# Designing a minibinder against the sulfur carrier protein CysO

Target, CysO from Mycobacterium tuberculosis: MNVTVSIPTILRPHTGGQKSVSASGDTLGAVISDLEANYSGISERLMDPSSPGKLHRFVNIYVNDEDVRFSGGLATAIADGDSVTILPAVAGG

Starting binder: SRREVIRMYREERADIAPFMRAKLRRLRVVKERIRELERAGSPGDAEVLAALRAIRDRLRSQIYALGNIALKLAYAIYDLERAQ

Predicted starting complex, target first:
């Protein structure tokens, strides 16, 4: 499955300045692994090193504009042509 | 001081959050309306679909712009809190 991943400005040093990149995987977790294989260090910026298998608490990911926390987190199934967007967690202040 | 900078960043991030939540809610509604009209397939809906798609695209752009700012603040706070 090929997807487009929108890269927030703060993470663009990992992608050589690219605003979006292609990645592949059957699940969101596989997509993140594919990103790390091509853009070293990006996974540790997304994933909490003290909580394996979990995003940083201030990071959220949307697949086709839907919050993955409601579709299985990293196990969220990925279809060809899906759009992946990295966003902040927006818990209220 | 470090505490003052973290407080300022947290306040700025908190100011952005309700705008992002509102836009994400609106985006969901607009996308549902688009899907409904696409499923119906009526040729009379072409201008309405174009307008809704323009609104969807503008909402995505606004969410992405706010998200870039909020993530910079979130990472800055995380890095400051982790540093000794």
């Amino acid at each position: 499955m090929n997807v487009t991943v929108s890269i927030p400005t703060i993470l663009r040093p990992h992608t050589g300045g690219q605003k979006s990149v292609s990645a592949s995987g059957d699940t969101l977790g596989a997509v993140i692994s594919d990103l790390e294989a091509n853009y070293s260090g990006i996974s540790e910026r997304l994933m909490d090193p003290s909580s394996p298998g979990k995003l940083h608490r201030f990071v959220n990911i949307y697949v086709n504009d839907e919050d993955v926390r409601f579709s299985g987190g990293l196990a969220t199934a990925i279809a060809d042509g899906d759009s992946v967007t990295i966003l902040p967690a927006v818990a209220g202040g | 001081s470090r505490r003052e900078v973290i407080r300022m960043y947290r306040e700025e991030r908190a100011d952005i959050a309700p705008f992002m939540r509102a836009k994400l809610r609106r985006l969901r509604v607009v996308k549902e309306r688009i899907r409904e009209l696409e499923r119906a397939g009526s040729p009379g809906d072409a201008e309405v679909l174009a307008a809704l798609r323009a609104i969807r695209d503008r909402l995505r752009s606004q969410i992405y712009a706010l998200g870039n700012i909020a993530l910079k603040l979130a990472y800055a706070i995380y890095d400051l809190e982790r540093a000794q």

All structures and all effects of sequence changes are inferred from computational predictions, not measured.

## Design 1

R21L/Y64M is predicted to perform far worse than the starting binder, the initial reference. Binder R21 had hydrogen-bonded to the backbone of target V90, and binder Y64 rested against target T85. Leucine cannot make that bond, but the variant has no reliable placement, and neither change can be singled out.

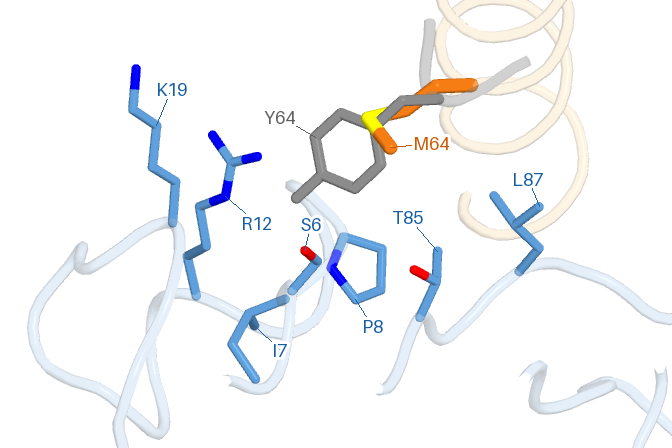
Y64M, with the old side chain gray, the new one orange, and target residues including S6, P8 and T85 blue. Each close-up shows one of several predicted models, with close polar atoms joined by dashes; the text counts only contacts that most of the models share.

## Design 2

In the modelled complex, K31H/A70L/A74W binds about as favorably as the reference. Binder H31 loses lysine's salt bridge to target D65 and its hydrogen bond to the target N64 backbone. Binder L70 still meets target P88, while W74 reaches target R57 as well as F58. Gains and losses may cancel, and the changes are dropped.

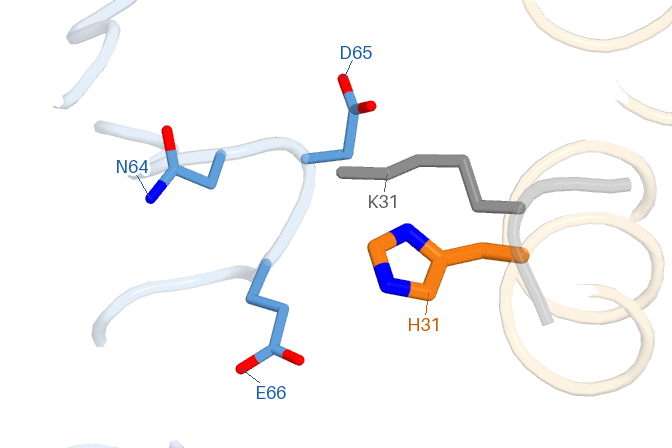
K31H beside target N64, D65 and E66.

## Design 3

With K31R/D45H/N68D, predicted binding appears enhanced, making this the reference. The binder's longer R31 shifts its salt bridge from target D65 to E66. Binder D68 retains the hydrogen bonds to target T9, and position 45 has no lasting contact either way. The new charge pairing may help, though it is not isolated.

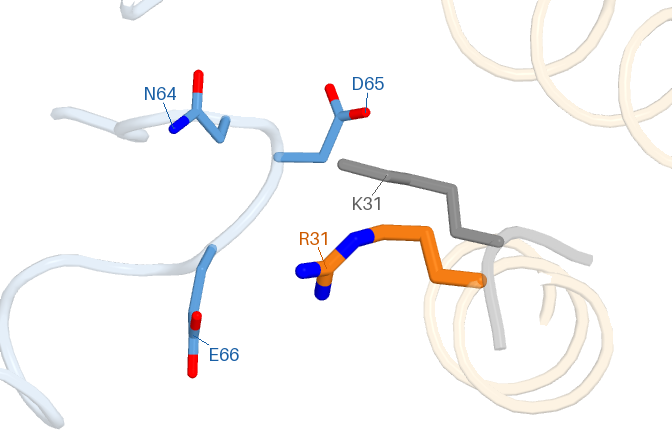
K31R beside target N64, D65 and E66.

## Design 4

A70M/L71E/D79W is predicted to fare far worse than the reference, with no dependable binding geometry. Binder L71 had nestled among target P8, I86, L87 and P88, where burying a carboxylate is probably costly. The other changes enlarge a side chain facing target P88 and remove a salt bridge to target R45, so they may share the blame.

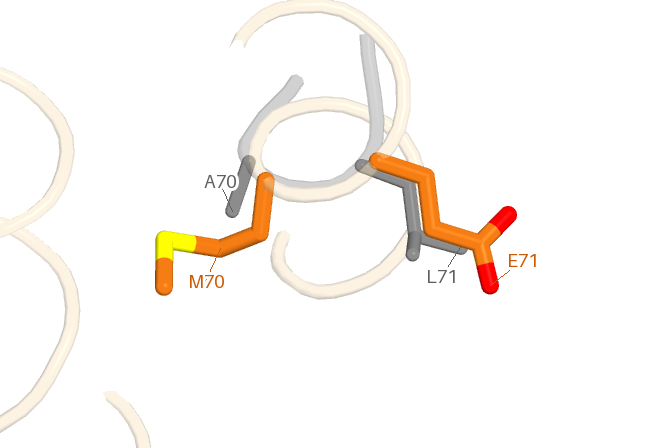
L71E and A70M, with the old binder overlaid on the new pose.

## Design 5

In the computed complex, L71R/Y75I/D79Q binds far less favorably than the reference, and its placement is uncertain. Again a charge replaces the binder's L71, and the salt bridge to target R45 is removed. The binder also loses Y75, which lay against target I10, L11 and F58 and hydrogen-bonded to the target R45 backbone. Any of these losses could matter.

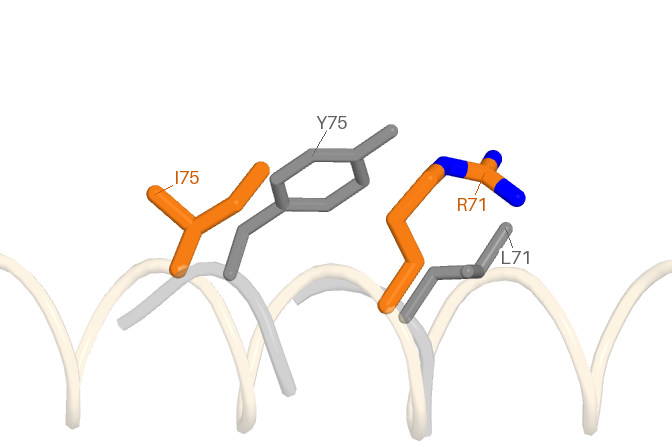
Y75I and L71R, with the old binder overlaid on the new pose.

## Design 6

With M20F/R35Y/A74W, predicted binding appears diminished. Binder F20 adds contact with target L87, and W74 stays against target F58, but Y35 gives up arginine's salt bridge to target E66. The extra bulk apparently fails to repay that loss, or is itself unhelpful.

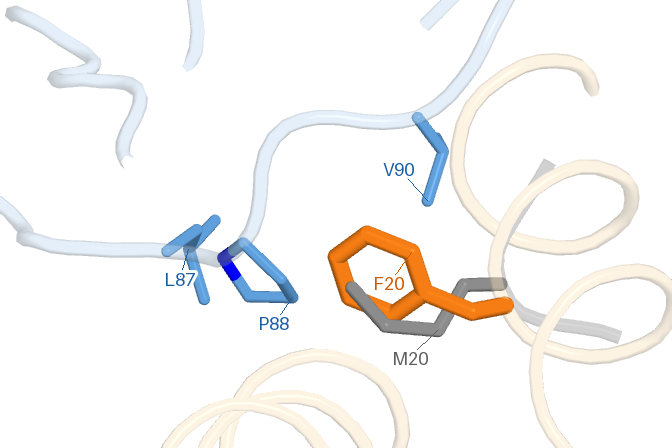
M20F beside target L87, P88 and V90.

## Design 7

A17L/L27R is predicted to perform slightly better than the reference and replaces it. Binder L27 had offered only hydrocarbon to the acidic target D65. Arginine keeps that contact and adds a salt bridge, a plausible source of the gain. Binder L17 merely grazes target A89 and V90.

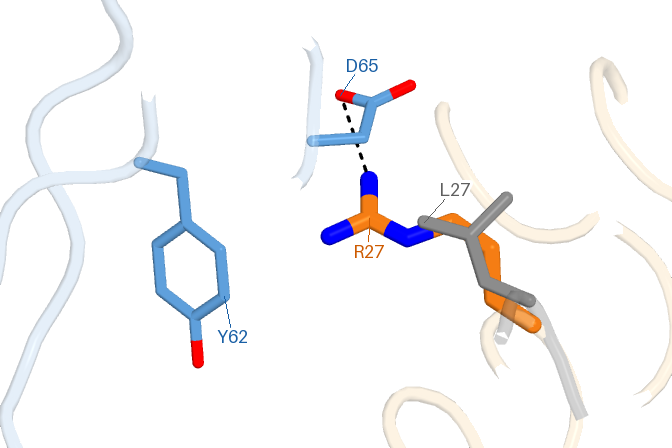
L27R beside target Y62 and D65.

## Design 8

As modelled, R13Y/S61R/D68N binds about as favorably as the reference and is set aside. Binder N68 loses one hydrogen bond to target T9 but keeps the one to its backbone. Binder position 13 stays peripheral, and 61 finds no stable partner. A charge at binder position 68 seems dispensable in this setting.

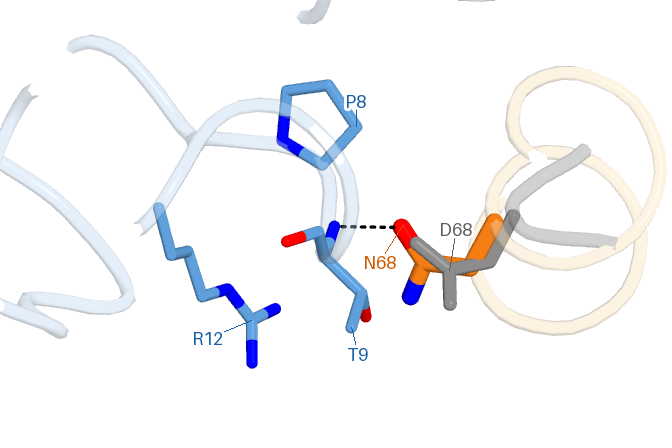
D68N beside target P8, T9 and R12.

## Design 9

With K72E/L73Y, predicted binding appears essentially unaffected, so the reference stands. Binder K72 lay against target T9 and I10, which glutamate only brushes, and binder position 73 makes no persistent contact before or after. Neither site seems decisive here.

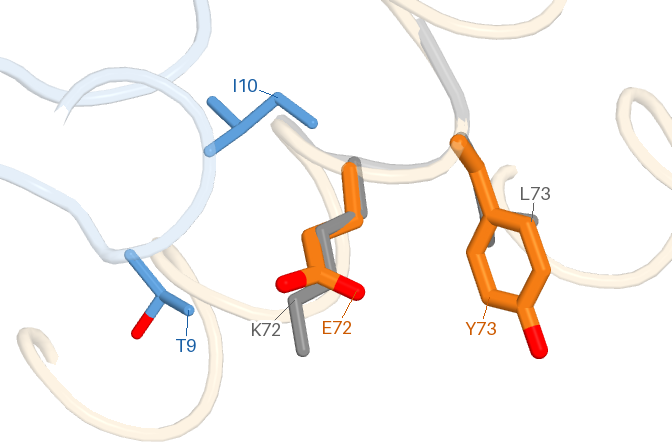
K72E and L73Y with target T9 and I10.

## Design 10

R27H/G67W is predicted to do far worse than the reference, yielding no trustworthy pose. Binder G67 sat just within reach of target L87 and P88, where tryptophan may not fit. The loss of binder R27's salt bridge to target D65 may contribute, but earlier designs dock without it, so crowding is the likelier cause.

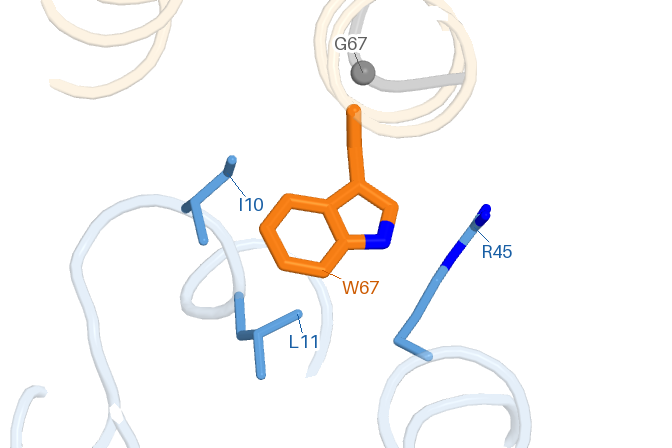
G67W with target I10, L11 and R45, the old binder overlaid on the new pose.

## Design 11

In the modelled complex, M20V/K72E binds slightly more favorably and becomes the reference. The binder's smaller V20 keeps target V90 but releases L87 and P88, while binder L17 now settles against that proline. Binder E72 touches target T9 but loses I10. Repacking around target P88 may explain the gain, though neither change is tested alone.

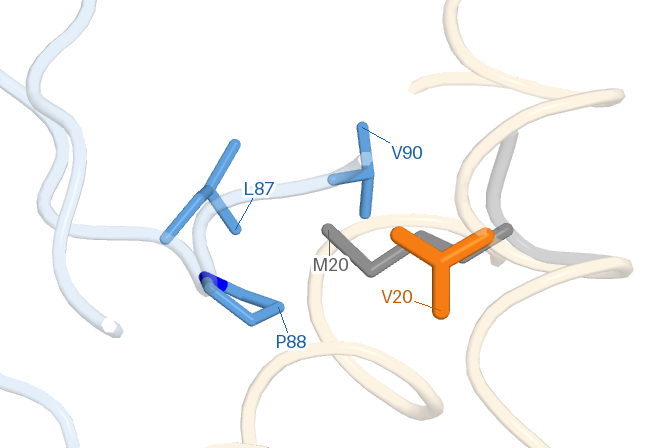
M20V beside target L87, P88 and V90.

## Design 12

With V20M/R27L/R35A, predicted binding appears slightly diminished. Binder M20 regains target P88, but the other changes remove salt bridges to target D65 and E66. Binder R31 picks up a bridge to target D65, perhaps softening the loss.

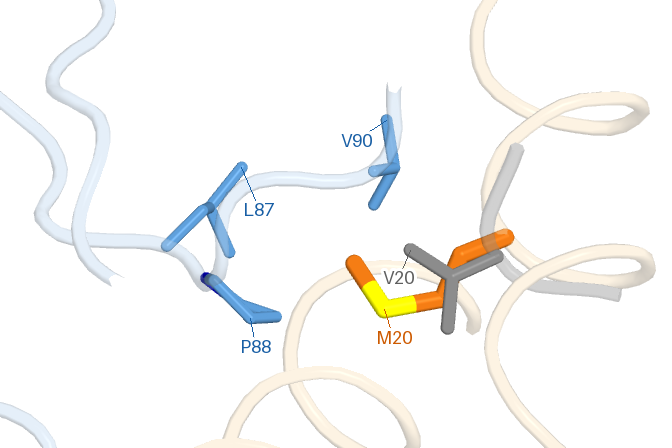
V20M beside target L87, P88 and V90.

## Design 13

F19K/S42A/Y64R is predicted to outperform the reference and is carried forward. Where binder Y64 hydrogen-bonded to target T85, arginine bonds to target S6 and the I86 backbone and lies against P8. It approaches the like-charged target R12, but binder D68 now forms a salt bridge with that residue. Binder positions 19 and 42 have no lasting target contact, so this network is the likeliest explanation.

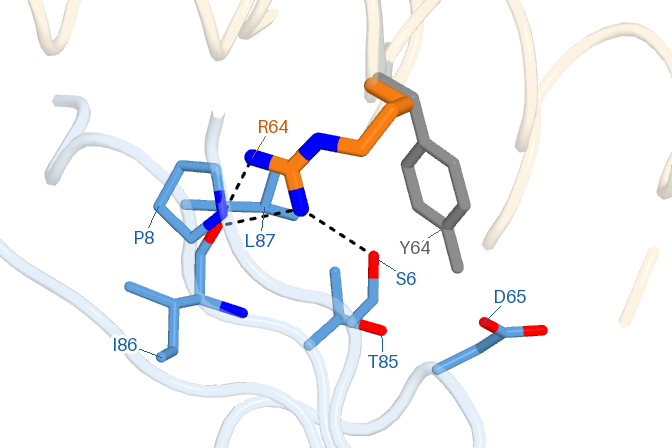
Y64R among target residues including S6, P8, T85 and I86.

## Design 14

As computed, R21F/R31A/Y75E binds far less favorably than the reference and cannot be placed reliably. The changes replace the arginine against target V90, remove a salt bridge to target E66, and put a carboxylate where tyrosine covered target I10, L11 and F58. The last looks especially unsuitable, although the effects cannot be separated.

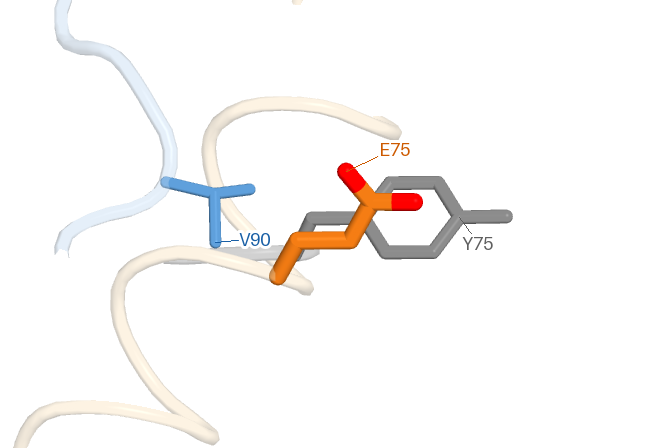
Y75E with target V90, the old binder overlaid on the new pose.

## Design 15

With P43G/R60S/E72K, predicted binding appears diminished. Binder S60 cannot keep arginine's salt bridge to target D65, and binder R64 loses its hydrogen bonds to target S6 and I86, which together may explain the decline. Binder K72 only skims target I10, and position 43 still has no steady contact.

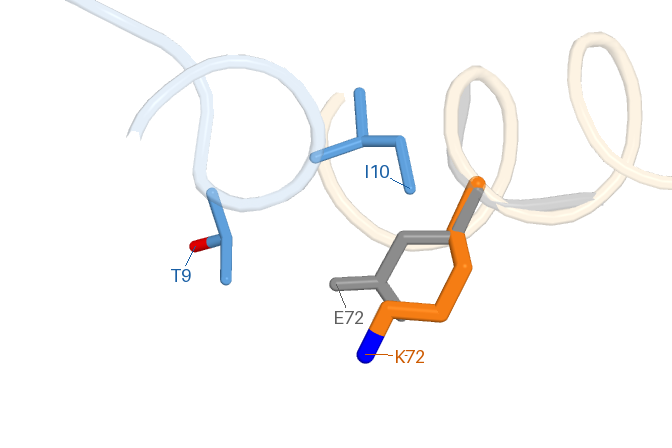
E72K beside target T9 and I10.

## What the predictions favor

Design 13 is the best overall, predicted to bind far better than the start, with a confidently modelled interface. It carries A17L/F19K/M20V/L27R/K31R/S42A/D45H/Y64R/N68D/K72E.

Final binder: SRREVIRMYREERADILPKVRAKLRRRRVVRERIRELERAGAPGHAEVLAALRAIRDRLRSQIRALGDIALELAYAIYDLERAQ

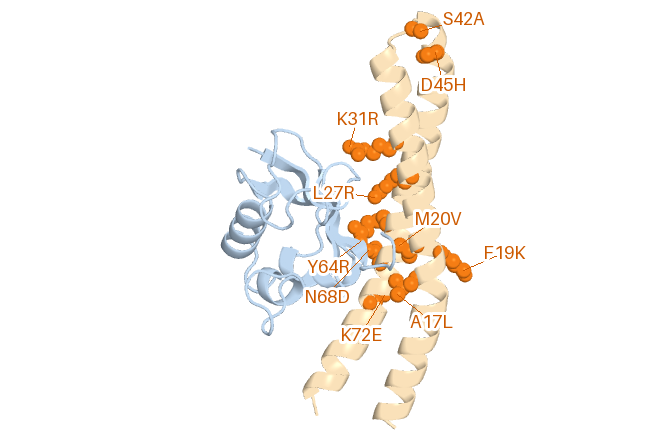
The final complex, with the target pale blue, the binder pale orange, and side chains that differ from the start as orange spheres.

The predictions favor a hydrophobic center, although every change was tested alongside others. On the binder's second helix, L71 sits among target P8 and I86 through P88, while aromatic Y75 and Y78 cover the patch around target F58. On the first helix, nonpolar L17 and V20 meet target P88 and V90.

Around that center, they favor binder arginines at 27, 31, 35 and 60 facing target D65 and E66, an arginine at 64 bonding to target S6 and I86, and a hydrogen-bonding aspartate or asparagine at 68 for target T9. Every improved design also keeps binder R21 against target V90 and binder D79 opposite target R45.

They argue against placing charges at binder positions 71 or 75, adding bulk at 67, or stripping the arginines that face the target's acidic loop.